Side-chain edits in a minibinder against the Lon N-terminal domain

The target is the N-terminal domain of Lon protease from Geobacter metallireducens.

Target sequence: LPLLPVRDVVVYPYMILPLFVGREISINAVDQALSRDRLIFLATQKEMGDEEPTPEGMYTVGTVAMIMRMLKLPDGRVKVLVQGLAKGLITEFVESKPAYTVRIERIVEPSVPEESLETEALMRAVKEQLTQIVSLGKAVSPEVLVIVENMQEPGSLADLIASNIGLKVDDAQALLEIIDPVQRLQKVNEHLNKEH

Starting binder sequence: DPKEIVDFFENFKEEAFKDIKSDPSNQPEKFKDYYYKLIQAWIYVKTTGENDPEIREAIKRAVKKIFSVDPKYLKKYGKIYEKILNN

The two are predicted to dock like this:
């Protein structure tokens, strides 16, 4: 897959966001994706100010995404709208020119036992905390709350909340790297507790 | 111009419908995956500058299409379905 290094954000599965792409290597990656199946791998840079990231300068856990729209801007940058699809692990950096190309392996999450009372209690606690945050006028949209109330999977719930609560890049990357869905939801709950 | 995003969802809905119907043993998991993708798209459109009527209608058509696979999904997910369609 073509690789698009990302600076100030961590992209989760299902998440949709605009990305502004100005570096030639990144524009080439977008062009390669658009010429094929619109699939691109998003990996966050370890150092935000790194203009020429090396393989060692990137996190290896990231997200396979699809490019929904591309616009060329007057200043030569490209604006792309992407949607995250699935987590992946970089197993090999294949090429570095004209764009990074990576081989990825899909991250498979452990199954959650259907009748885990502990998991059900955790999901209820997270949903209640999010409800309180929304009621206090915090930056989380009421649309998010409606959807959260109907989510039945702890991993998907964790990812949706993490996408919408404005985590610091380091915290968001650490969450993305937690493969166990229940542990990931526990960590999201810890972040929600810090909000109030 | 909303055309690229509208075309994206028109293709998405047809591919999702085919994929969900093609594998009855995995239908619930596939439905859920496509459903969550559409939910995030709805949140994005409603909370950002991409809140275009043509894009909203394209997402609604995609939601309707994947729910047409089986009536049982309205029982389980109907509250969000109604919220999306009535906005």
């Amino acid at each position: 897959l073509p690789l698009l290094p990302v600076r100030d954000v961590v992209v989760y599965p299902y998440m949709i966001l605009p990305l502004f792409v100005g570096r030639e290597i990144s524009i080439n990656a977008v062009d390669q994706a658009l010429s094929r199946d619109r699939l691109i791998f998003l990996a966050t840079q370890k150092e935000m100010g790194d203009e020429e990231p090396t393989p060692e300068g990137m996190y290896t856990v990231g997200t396979v995404a699809m490019i929904m729209r591309m616009l060329k801007l007057p200043d030569g940058r490209v604006k792309v709208l992407v949607q995250g699809l699935a987590k992946g692990l970089i197993t090999e950096f294949v090429e570095s020119k004209p764009a990074y190309t990576v081989r990825i392996e899909r991250i498979v999450e452990p199954s959650v036992p259907e009748e885990s009372l502990e998991t059900e209690a955790l999901m209820r606690a997270v949903k209640e905390q999010l409800t309180q945050i929304v009621s206090l006028g915090k930056a989380v949209s009421p649309e998010v709350l409606v959807i959260v109330e109907n989510m039945q999977e702890p991993g998907s719930l964790a990812d949706l909340i993490a996408s919408n609560i404005g985590l610091k890049v380091d915290d968001a990357q650490a969450l993305l790297e937690i493969i166990d869905p229940v542990q990931r939801l526990q960590k999201v709950n810890e972040h929600l507790n810090k909000e109030h | 111009d909303p055309k690229e995003i509208v075309d994206f969802f028109e293709n998405f809905k047809e591919e999702a419908f085919k994929d969900i119907k093609s594998d009855p043993s995995n239908q619930p998991e596939k439905f859920k995956d496509y459903y969550y993708k559409l939910i995030q798209a709805w949140i994005y459109v409603k909370t950002t500058g991409e809140n275009d009527p043509e894009i909203r209608e394209a997402i609604k058509r995609a939601v309707k299409k994947i729910f047409s696979v089986d009536p049982k999904y309205l029982k389980k997910y109907g509250k969000i379905y109604e919220k999306i369609l009535n906005n």

Every structure and outcome here reflects a computed prediction of the interface, and none is a laboratory measurement.

The first mutant, K37R in the binder's second helix, is predicted to bind more tightly than the start and becomes the incumbent, the design on which further edits are made. Like the lysine, Arg37 lies against the target's Tyr14, Gln83 and Leu85 and makes a backbone hydrogen bond with Gln83. Since the partners are unchanged, the gain may come from how the broad, flat guanidinium group fits among them.

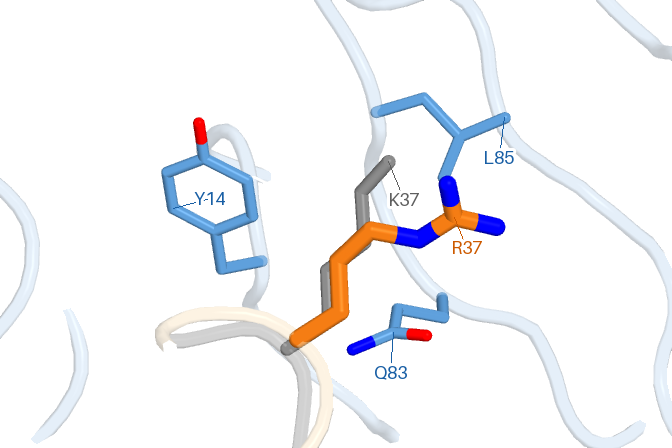
K37R, with the old side chain gray, the new one orange, and the target's Tyr14, Gln83 and Leu85 blue. In every panel, a dashed line is a polar contact in that particular model; the text goes by what most predictions agree on, which may be fewer bonds.

Pairing T47L in the second helix with K83D in the fourth gives a mutant that is far inferior by the score. In the incumbent, Thr47 only grazes the target's Ser141 and Glu143, while Lys83 rests on its Val146. The mutant cannot be placed reliably on the target. Leucine may crowd the interface, or aspartate may be repelled by Glu143, but the effects cannot be separated.

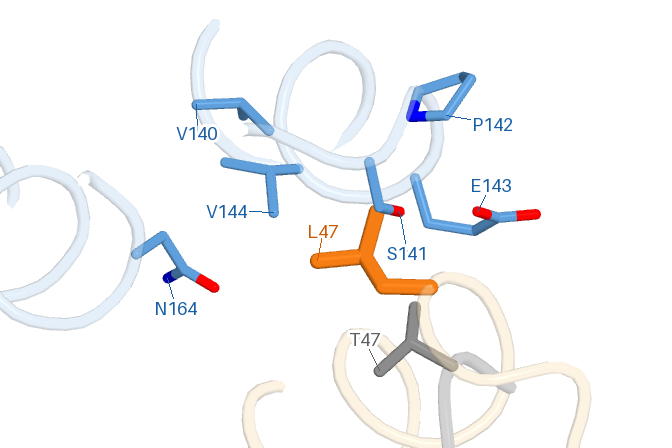
T47L, laid onto the incumbent's pose, near target residues Ser141, Pro142, Glu143 and Val144.

With F9K, in the first helix, predicted binding is much weaker. The binder's Phe9 covers the target's Met68, and with lysine there no dependable bound arrangement emerges. An aromatic ring suits methionine's nonpolar, sulfur-bearing side chain, and a charged amine is probably a poor substitute.

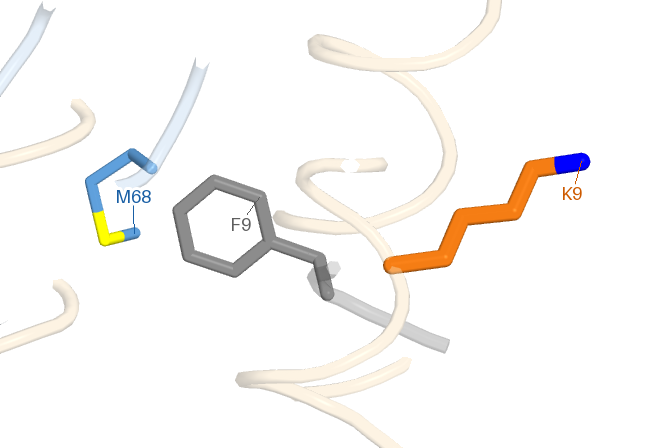
F9K beside the target's Met68.

Y44E in the second helix, together with E50Y in the following loop, is predicted to bind more weakly. The binder's Tyr44 spans the target's Ile16 and Leu81, whereas Glu44 reaches only Ile16. Meanwhile Tyr50 gives up the glutamate's salt bridge to the target's Arg69 and merely brushes Arg69, Lys79 and Leu81. Either loss could account for the decline.

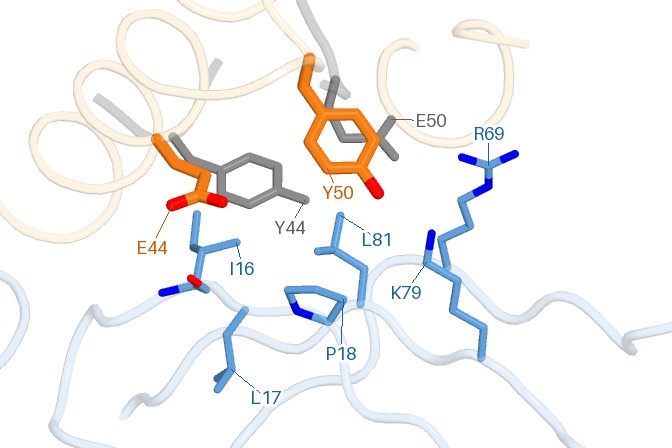
Y44E and E50Y with target residues Ile16, Pro18, Arg69, Lys79 and Leu81.

Y36R, in the second helix, is far inferior by the score. The incumbent's Tyr36 nestles among the target's Tyr14, Met151, Glu153 and Ser156, while the arginine mutant has no trustworthy placement. Although arginine could in principle pair with Glu153, this site appears to prefer a rigid ring to a flexible, charged chain.

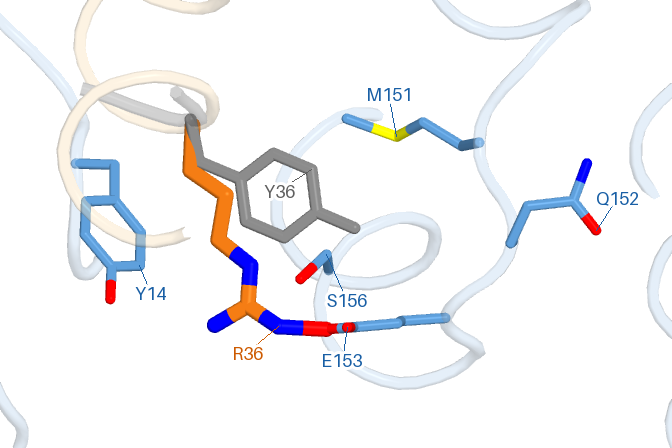
Y36R among the target's Tyr14, Met151, Glu153 and Ser156.

The single edit Y44Q weakens predicted binding. As with glutamate at this position, glutamine keeps the target's Ile16 and loses its Leu81. Elsewhere, the binder's Lys32 loses its salt bridge to target Glu153, and binder Lys46 leaves target Glu143. Because a neutral replacement also falls short, the likely requirement is a side chain large and nonpolar enough to bridge the two strand residues.

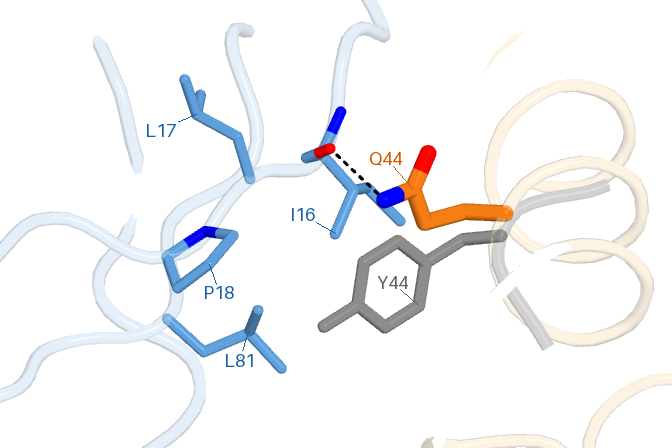
Y44Q facing the target's Ile16, Leu17, Pro18 and Leu81.

I39A, also in the second helix, is inferior by the score. Alanine still touches the target's Ile147, as isoleucine does, but the binder's Phe9, Tyr36 and Glu50 lose their respective contacts with the target's Met68, Glu153 and Arg69. Such scattered losses suggest that the bulk of Ile39 helps seat the binder as a whole.

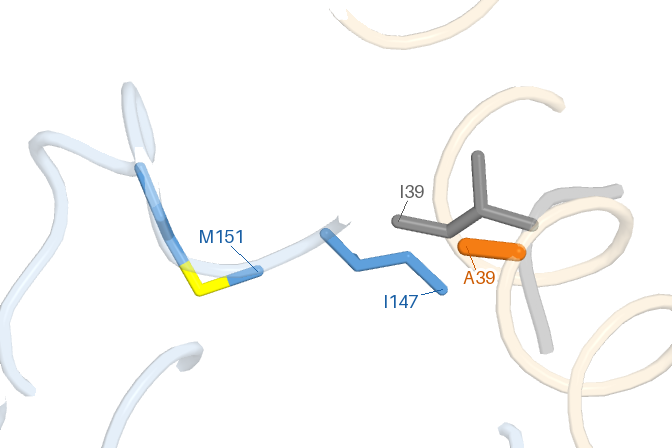
I39A next to the target's Ile147 and Met151.

Combining F8Y in the first helix with R37I leaves predicted binding about the same, and neither edit is kept. Tyr8 retains the phenylalanine's packing against the target's Met66 and Met68 and adds a hydrogen bond to its Gln83. Ile37 preserves the arginine's contacts, including the backbone hydrogen bond. The target's Glu153 gains hydrogen bonds from binder Tyr36 and Tyr77 but loses its salt bridge with binder Lys32. Both edits may be harmless, or one may offset the other.

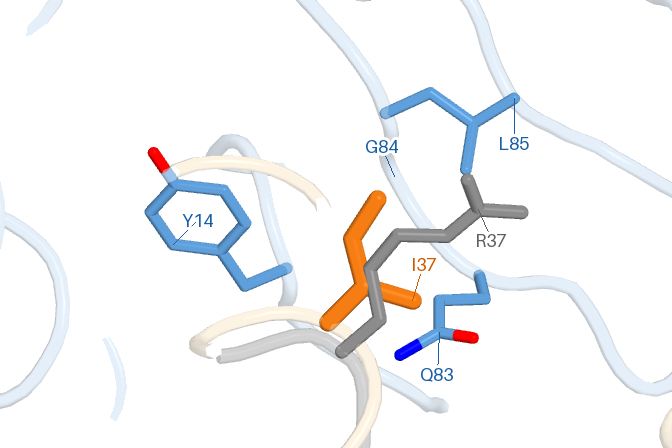
R37I with target residues Tyr14, Gln83, Gly84 and Leu85.

I80Y, in the fourth helix, is roughly level with the incumbent by the score and is set aside. Ile80 touches the target's Ile147 and Asn150, while tyrosine keeps only Asn150, and the salt bridge from binder Lys32 to target Glu153 disappears. The larger ring seems to be accommodated without net benefit.

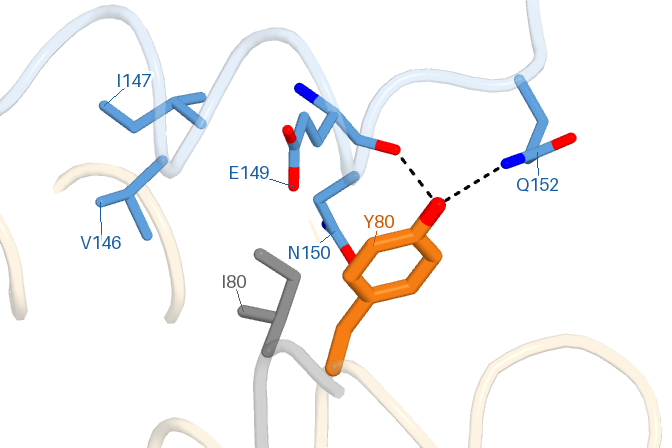
I80Y near the target's Val146, Ile147 and Asn150.

I5L, in the first helix, is predicted to bind much more tightly and joins K37R in the incumbent. Where Ile5 contacts only the target's Arg69, Leu5 reaches Met68 and Leu81 as well. Farther away, binder Ile80 picks up target Met151, and binder Lys46 parts from target Glu143. Leucine is the same size as isoleucine but branches farther from the backbone, which plausibly fits this nonpolar strand surface better. Its greater helix propensity may also help.

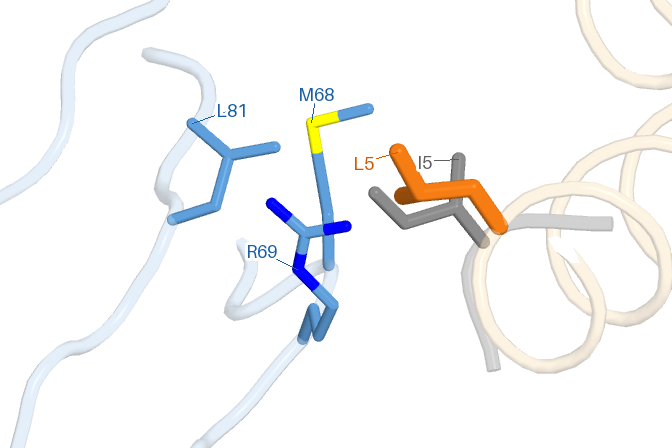
I5L against the target's Met68, Arg69 and Leu81.

R37K, which restores the starting lysine, is far inferior by the score. Position 37 keeps the same target partners, and binder Ile39 gains contact with target Ile147. However, binder Ile43 loses target Leu160, and binder Lys76 loses both its backbone hydrogen bond to target Gln152 and its salt bridge to Glu153. Arginine thus outranks lysine with either residue at position 5, so positive charge alone does not explain its advantage.

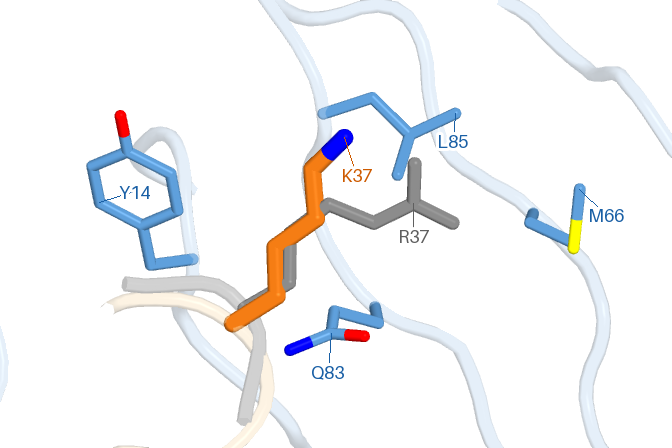
R37K with the target's Tyr14, Met66, Gln83 and Leu85.

The Y36L mutant is expected to bind more weakly. Leucine holds on to the target's Tyr14 and Ser156 but misses the loop residues Met151 and Glu153, which tyrosine reaches. Among other shifts, the salt bridge from binder Lys76 to that loop is lost. A smaller nonpolar side chain seems to do part of the ring's job, which would fit a milder setback than arginine causes here.

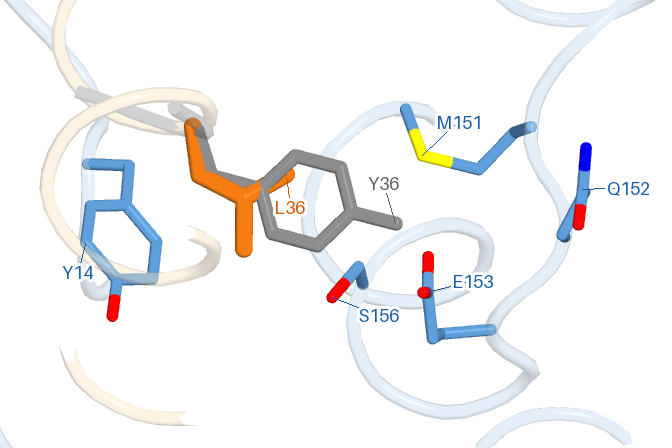
Y36L among target residues Tyr14, Met151, Glu153 and Ser156.

F8I brings a large drop in predicted binding. The binder's Phe8 lies across the target's Met66 and Met68, whereas Ile8 touches Met68 and Arg69 and leaves Met66 uncovered. The neighboring binder residue Leu5 also loses target Leu81. Since the mutant containing Tyr8 keeps both methionines and holds level, an aromatic face is probably what this position needs.

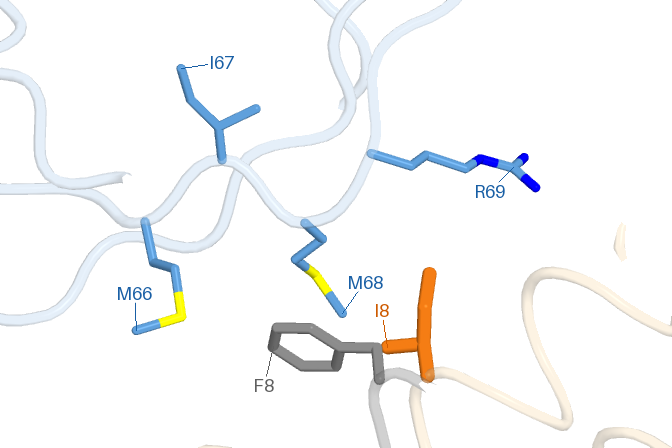
F8I over the target's Met66, Ile67, Met68 and Arg69.

K32L in the second helix and K76G in the fourth are together far inferior by the score. Both lysines form salt bridges with the target's Glu153 in the incumbent, and Lys76 also makes a backbone hydrogen bond with its Gln152. The prediction settles on no reliable complex for the mutant. Stripping the positive charges from around Glu153 is a plausible cause, although glycine could also loosen the fourth helix.

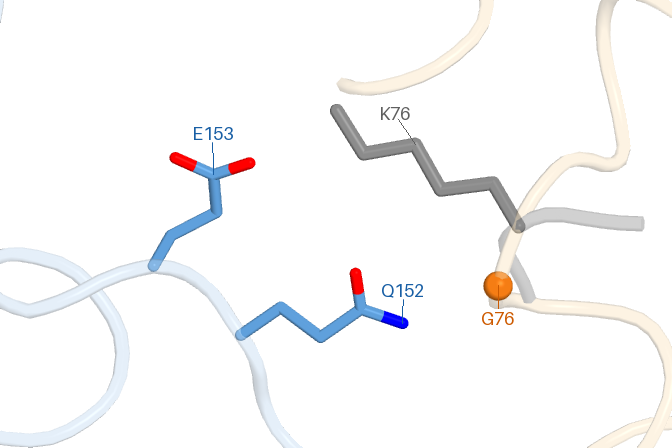
K76G, laid onto the incumbent's pose, beside the target's Gln152 and Glu153.

R37E is predicted to bind much more weakly. Glutamate keeps the contacts with the target's Tyr14, Gln83 and Leu85, so the immediate partners do not explain the result. Packing shifts elsewhere, with binder Gln40 losing target Leu160 and binder Ile80 losing target Ile147, while Ile39 and Lys46 on the binder gain contacts. A carboxylate may be costly to shield from water at this uncharged site.

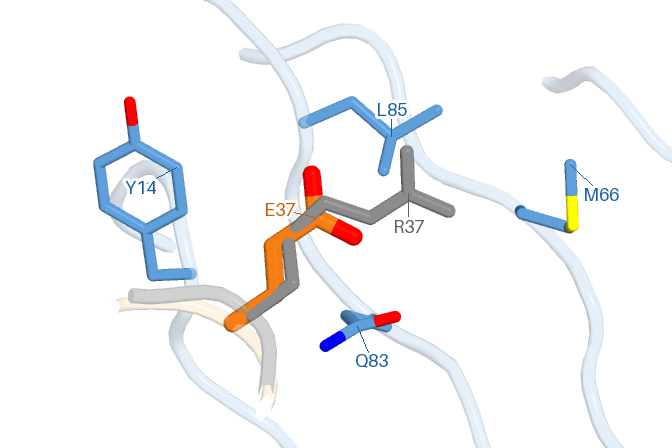
R37E beside target residues Tyr14, Met66, Gln83 and Leu85.

A mutant carrying R37M and Q40V, one helical turn apart, is far inferior by the score. Arg37 and Gln40 both lean on the target's Tyr14 in the incumbent, and Gln40 extends to its Leu160. The mutant's position on the target is too uncertain to assign contacts. Losing the guanidinium may matter, as may putting a short, beta-branched valine in the helix, but neither edit is tested alone.

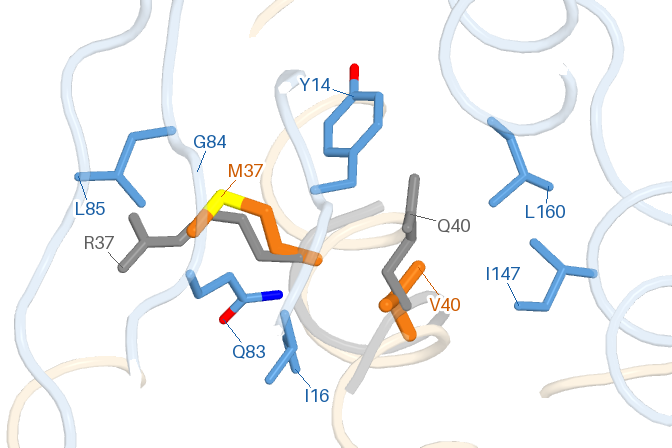
R37M and Q40V with the target's Tyr14, Ile16, Gln83, Leu85 and Leu160.

Q40H with K83H is predicted to bind more tightly, and both edits enter the incumbent. His40 stays on the target's Tyr14 and exchanges Leu160 for Ile16. His83 keeps the lysine's contact with target Val146 and adds packing and a hydrogen bond with Glu143. The binder's Trp42 and Lys46 also close in on that glutamate, Trp42 with a hydrogen bond, while binder Ile80 loses target Met151. Histidine offers a flat ring that can also hydrogen bond, which may suit both sites, though the credit cannot be divided.

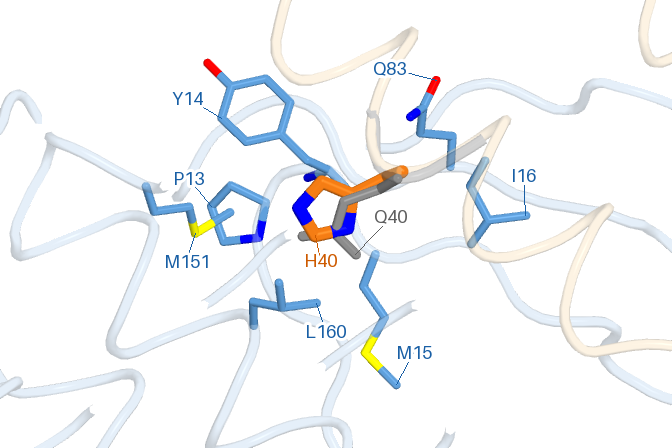
Q40H with target residues Tyr14, Ile16, Gln83, Met151 and Leu160.

The best design overall carries I5L, K37R, Q40H and K83H. It is predicted to bind much more tightly than the start, with a confidently modelled interface.

Final binder sequence: DPKELVDFFENFKEEAFKDIKSDPSNQPEKFKDYYYRLIHAWIYVKTTGENDPEIREAIKRAVKKIFSVDPKYLKKYGKIYEHILNN

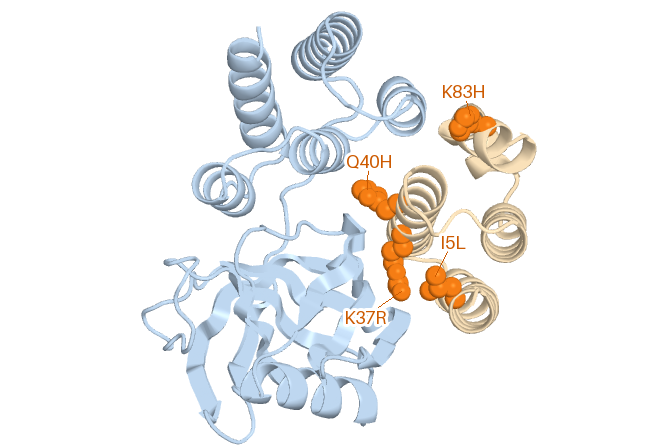
The whole final complex, with the target pale blue, the binder pale orange and the side chains that differ from the start as orange spheres.

The predictions favor a binder whose first helix covers the target's strand surface around Met66, Met68 and Leu81 with nonpolar side chains: leucine at position 5, an aromatic ring at 8 and phenylalanine at 9. Along the binder's second helix, they favor Tyr36 reaching from target Tyr14 to the Met151 loop, Arg37 against target Tyr14, Gln83 and Leu85, the bulk of Ile39, and Tyr44 across target Ile16 and Leu81.

Around this core, the predictions favor polar partners for the target's charges, with binder Lys32 and Lys76 near Glu153, binder Glu50 at Arg69, and binder His83 at Glu143 in combination with His40. These preferences rest on paired edits and are less certain individually. Binder position 80 accepts either isoleucine or tyrosine. The edits to avoid are those that replace the rings at 8, 9, 36 or 44 with charged or smaller side chains, trim 39 to alanine, put lysine or glutamate at 37, or remove both lysines that face the target's Glu153.